The target is DNA mimic protein DMP19 C-terminal domain-containing protein, from Undibacterium.

Target sequence: MSASNLQNAIASQLSQWLAMSNTGDWQTLASTDAPHLPYLLAARFDHDVRQGGFAQFLYNMNGHLLAQIEDMLIAANAHVAHDFYVQAISLCLKNKADYQRFLASNYTDANALKDELHLLSIAYLGKKVDFQTEAHVFLVSGLPA

Starting minibinder sequence: MSEVERVAEKYRPEFESEEEFELFKKRFKKYVELFGIDEDEVELGIKARRSVLNAVKGKSYEL

Every structure and outcome below is a prediction, and none rests on a binding measurement.

## Step 1: Three positions in helices 2 and 3

The binder mutations L34->H, L44->H and V56->E together come out behind the starting design in the prediction. Originally, L34 in helix 2 rests against target I89, C92, L93 and Y99, while in helix 3, L44 meets target A30 and V56 meets target A75 and F138. The variant has no reliable pose. Polar groups probably suit these largely nonpolar surfaces poorly, though no single mutation can be blamed. The starting design remains the reference, the best design so far.

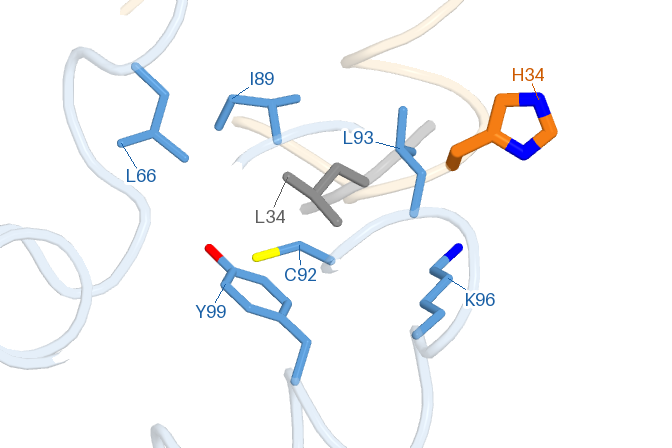
L34->H overlaid on the earlier pose near target I89, L93 and Y99, with the old side chain gray, the new one orange and target residues blue. Here and below, any dashes link polar atoms that lie close in one sampled model; the discussion ignores those that don't recur across predictions.

## Step 2: Position 14

E14->R, in binder helix 1, outperforms the reference in silico and is carried forward. Neither side chain makes a lasting contact with the target. Elsewhere, binder E33 trades its backbone hydrogen bond with target K96 for packing and a salt bridge, binder E41 gains a hydrogen bond to target H64, and binder F28 leaves target A67. The charge reversal may act indirectly, but the contacts do not show how.

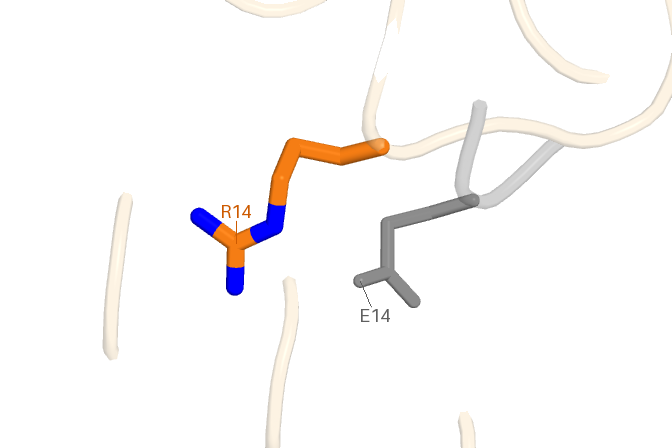
E14->R with the old binder overlaid on the new pose and no target residue close enough to draw.

## Step 3: Position 38

The predicted effect of D38->Q is strongly positive, and this variant becomes the reference. In the loop between binder helices 2 and 3, the aspartate has no steady partner, whereas glutamine hydrogen-bonds to the backbone of target G63. Its longer reach and neutral amide, which can donate a hydrogen bond, plausibly make this possible. Binder A48 also gains contact with target A34, while binder S51 loses contact with target P35.

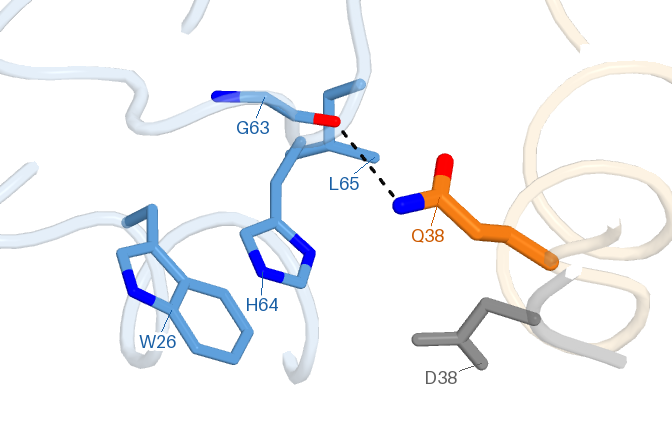
D38->Q beside target W26, G63, H64 and L65.

## Step 4: Position 31

Y31->R comes out far behind in the prediction and is dropped. The tyrosine, in binder helix 2, lies against target L66, A67 and I89 and hydrogen-bonds to target E70. With arginine, no dependable pose emerges. In this sequence context, a flexible, charged side chain seems unable to replace the ring's packing, even with an acidic residue nearby.

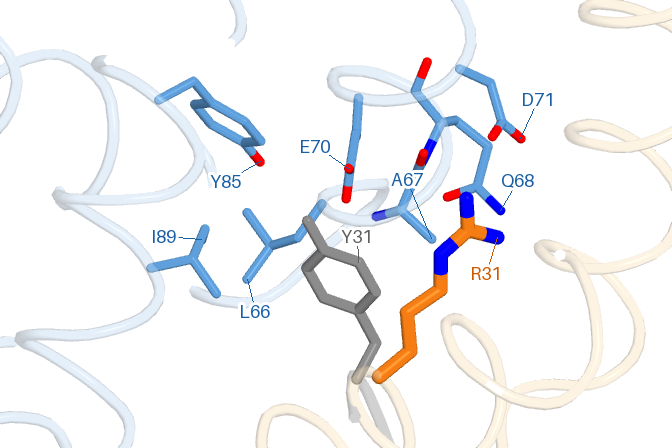
Y31->R overlaid on the earlier pose near target L66, A67, E70 and I89.

## Step 5: Positions 31, 48 and 60

Combining Y31->R, A48->Y and S60->T is expected to reduce affinity sharply, so the reference stands. Binder A48 in helix 3 sits against target A34, L37 and P38, where a tyrosine could be too bulky; binder S60 is a loop residue without a steady contact. The variant's placement is uncertain. Since Y31->R alone already has this effect, little can be learned about the other two mutations.

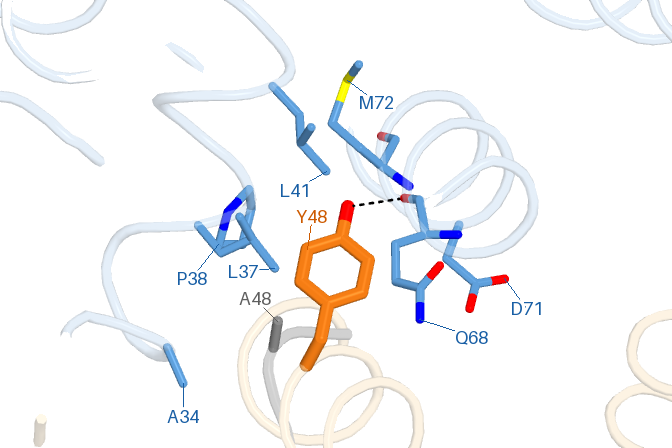
A48->Y near target A34, L37, P38 and Q68.

## Step 6: Position 30

K30->A underperforms badly in silico and is set aside. The lysine in binder helix 2 forms a salt bridge with target E70 and lies along target I89 and L93. Alanine has neither the charge nor the reach for this, and the complex cannot be modelled with confidence. The present binding arrangement appears to depend on the lysine.

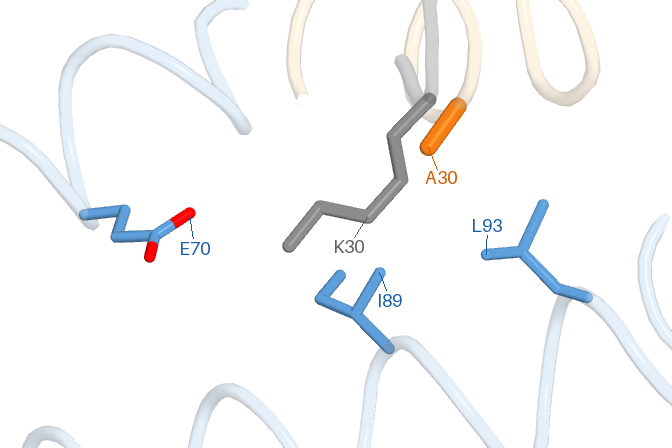
K30->A beside target E70, I89 and L93.

## Step 7: Position 34

For L34->F, the predicted effect is strongly negative, leaving the reference unchanged. The binder's leucine fits among target I89, C92, L93 and Y99, while the phenylalanine variant finds no convincing pose. Both side chains are hydrophobic, which suggests that shape matters here: a rigid, flat ring may not fit where a branched aliphatic group does.

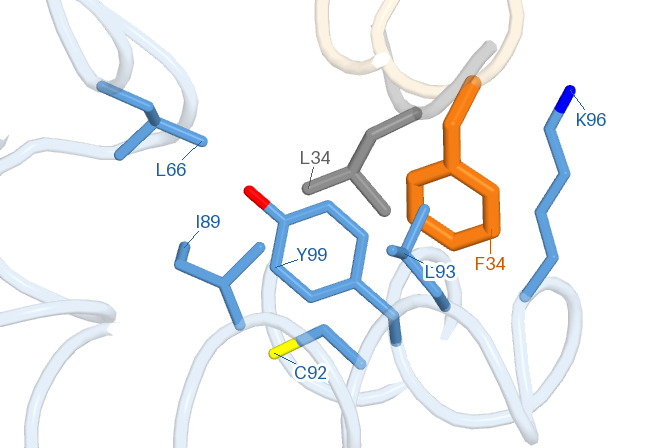
L34->F among target I89, C92, L93 and Y99.

## Step 8: Positions 27, 30 and 31

R27->H, K30->N and Y31->W together fall far behind in the prediction and are discarded. These helix 2 mutations remove the salt bridges from binder R27 to target D71 and from binder K30 to target E70. They also replace the tyrosine that bonds to target E70 with a larger ring. No trustworthy pose remains. Losing positive charge opposite the acidic pair is a plausible cause, but it cannot be separated from the added bulk.

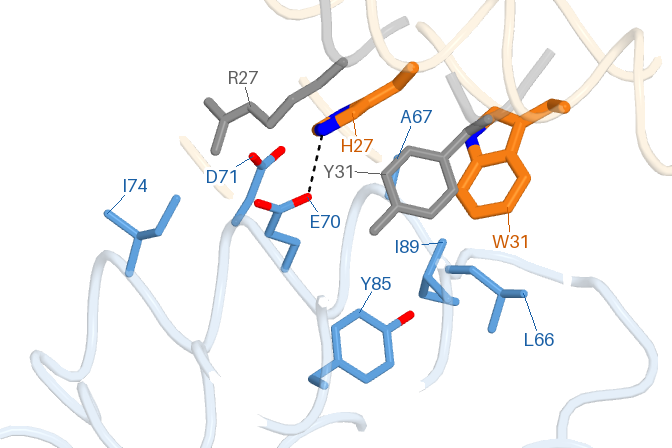
Y31->W and R27->H near target L66, A67, E70 and D71.

## Step 9: Positions 15, 30 and 31

The combination F15->L, K30->A and Y31->R is expected to enhance affinity greatly and becomes the new reference. The binder shifts on the target. Binder R31 now hydrogen-bonds to the backbone of target G63, giving up the tyrosine's contacts around target E70. Binder A30 has no steady contact, and neither side chain at loop position 15 has one.

In the shifted pose, binder R27 gains packing with target A67, binder L34 with target K96, and binder D40 forms a backbone hydrogen bond with target Q27. Contacts are lost between binder E33 and target L93, binder L34 and target C92, and binder E41's packing with target L65 also goes.

K30->A and Y31->R each did much worse alone against the same reference. Perhaps releasing both links to target E70 lets the binder settle where arginine is useful. F15->L is not tested separately, however, so the credit belongs to the whole set.

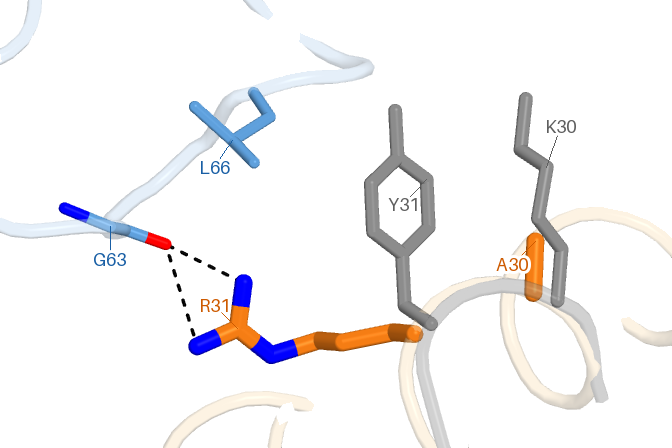
Y31->R and K30->A with the old binder overlaid on the new pose, near target G63 and L66.

## Step 10: Position 56

V56->H is predicted to reduce affinity substantially and is not kept. The valine in binder helix 3 nestles against target A75 and F138; with histidine, the pose becomes unreliable. A larger, more polar ring probably suits this nonpolar patch poorly, a reading also compatible with the glutamate included in step 1.

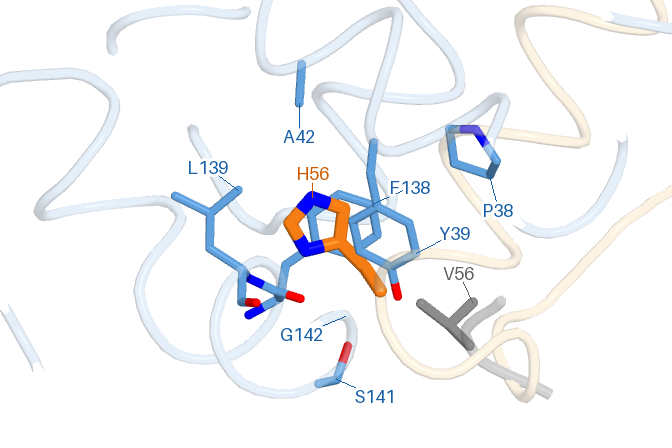
V56->H overlaid on the earlier pose near target P38, Y39 and F138.

## Step 11: Positions 34, 40 and 51

Together, L34->R, D40->Q and S51->E underperform by a wide margin in silico, and the reference holds. Binder L34 now lies against target L93, K96 and Y99, with a backbone hydrogen bond to target Q100. In helix 3, binder D40 has its backbone bond with target Q27, and binder S51 bonds to the backbone of target A34 beside target L37 and P38. The variant cannot be placed reliably. Arginine next to the target's lysine and glutamate in the serine's small space are both possible causes.

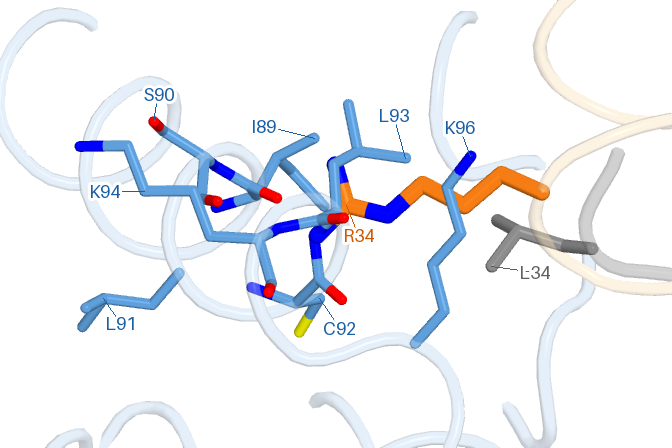
L34->R overlaid on the earlier pose near target C92, L93 and K96.

## Step 12: Positions 27, 44 and 51

The predicted effect of R27->D, L44->A and S51->M is heavily negative, so none is adopted. Aspartate puts a like charge where binder R27 pairs with target D71. Alanine removes most of the side chain with which binder L44 covers target W26, Q27 and L65, and methionine lacks the hydroxyl of binder S51. Any of these could account for the absence of a credible pose.

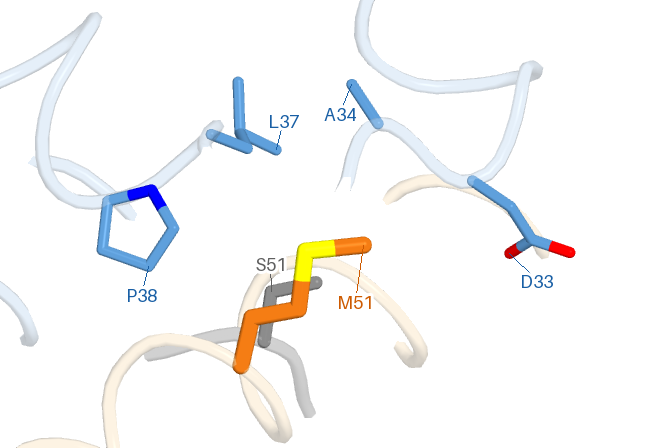
S51->M near target D33, A34, L37 and P38.

## Step 13: Position 52

With V52->F, the design comes out well behind in the prediction, a large setback that leaves the reference in place. The valine in binder helix 3 fits against target P38, D71 and M72. The phenylalanine variant has no well-defined pose, probably because the ring needs more room than this site offers.

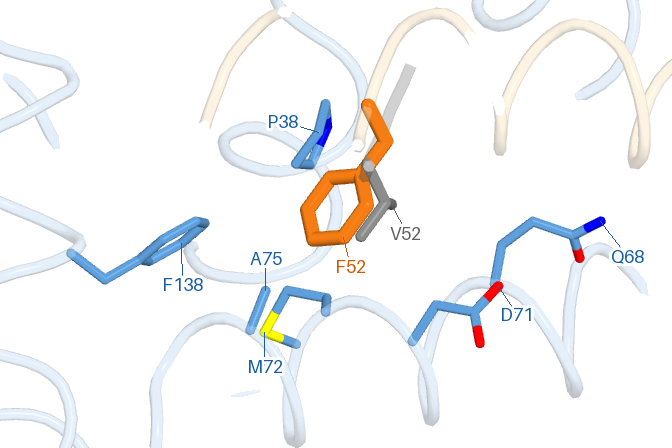
V52->F among target P38, D71, M72 and A75.

## Step 14: Positions 41, 44 and 61

E41->D, L44->R and Y61->H are jointly expected to reduce affinity a great deal and are not retained. Binder E41 in helix 3 rests on target H64 and hydrogen-bonds to it and to the backbone of target L65; the shorter aspartate may not reach. Arginine brings charge to binder L44's site beside target W26 and L65. Binder Y61, in a loop, only grazes target N77. The pose becomes uncertain, with no way to apportion the cause.

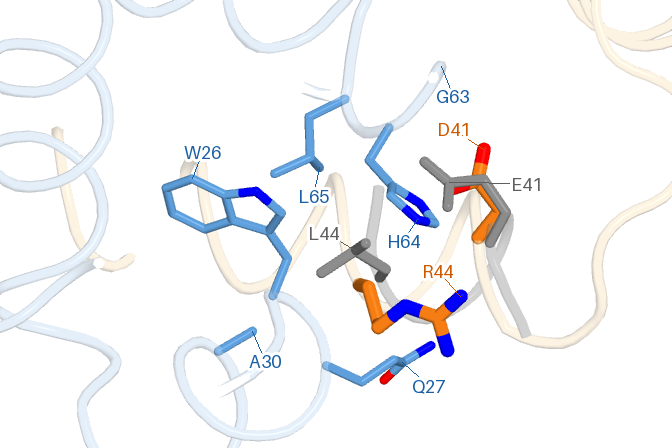
L44->R and E41->D overlaid on the earlier pose near target W26, Q27, H64 and L65.

## Step 15: Position 35

F35->V underperforms in silico, and the phenylalanine stays. Its ring, on binder helix 2, spans target G63, Y99 and L103, whereas valine only brushes target Y99. Binder R27 gains a salt bridge with target E70, but binder E33 loses its own with target K96. Valine appears too short to fill this site.

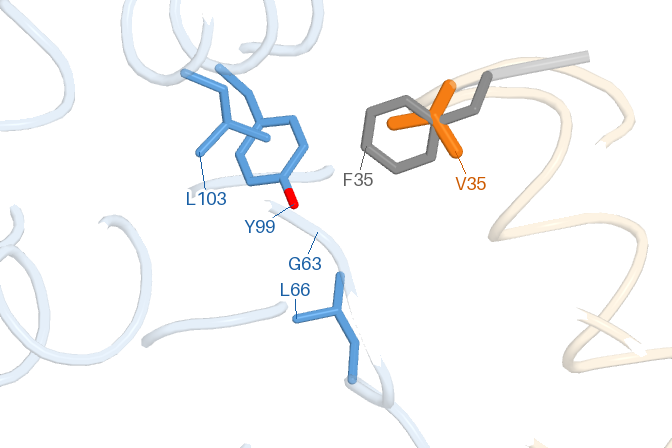
F35->V near target G63, L66, Y99 and L103.

## Step 16: Position 52

V52->I comes out about level in the prediction, so the reference keeps valine. The binder's isoleucine preserves the contacts with target P38, D71 and M72 and also reaches target Q68, without a clear benefit. Taken with step 13, this suggests room for an extra carbon but not an aromatic ring.

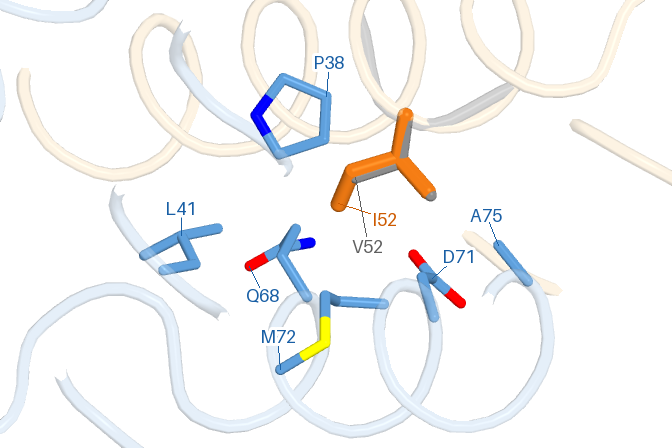
V52->I among target P38, Q68, D71 and M72.

## The final design

The best design is the reference from step 9, carrying E14->R, F15->L, K30->A, Y31->R and D38->Q. It comes out far ahead of the start in the prediction, with a confidently modelled interface.

Final sequence: MSEVERVAEKYRPRLESEEEFELFKKRFKARVELFGIQEDEVELGIKARRSVLNAVKGKSYEL

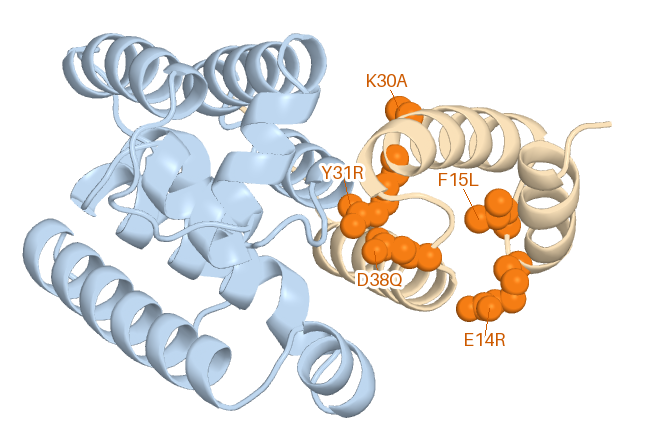
The final complex, with the target pale blue, the binder pale orange and side chains that differ from the start as orange spheres.

## What the target wants from a binder

The predictions favor nonpolar side chains matched in size to their sites. On binder helix 2, these are leucine at 34 against target L93, K96 and Y99, and phenylalanine at 35 against target G63, Y99 and L103. On helix 3, they are valine or isoleucine at 52 against target P38 and M72, and valine at 56 against target A75 and F138.

Polar contacts surround this packing. Binder R27 and R49 pair with target D71, binder E33 with target K96, and binder E41 and S51 hydrogen-bond to target H64 and the A34 backbone, respectively. These residues, like binder L44 and A48, are supported by their modelled contacts rather than by single mutations. Binder R31 reaches the backbone of target G63, but is favored only in the combination with A30 and L15. Arginine at binder position 14 and glutamine at 38 each help in silico, although neither is among the final design's steady contacts.

The predictions argue against phenylalanine at binder positions 34 and 52, histidine at 56 and shrinking F35 to valine. They also disfavor making K30->A or Y31->R alone in the earlier pose, where both original residues engage target E70.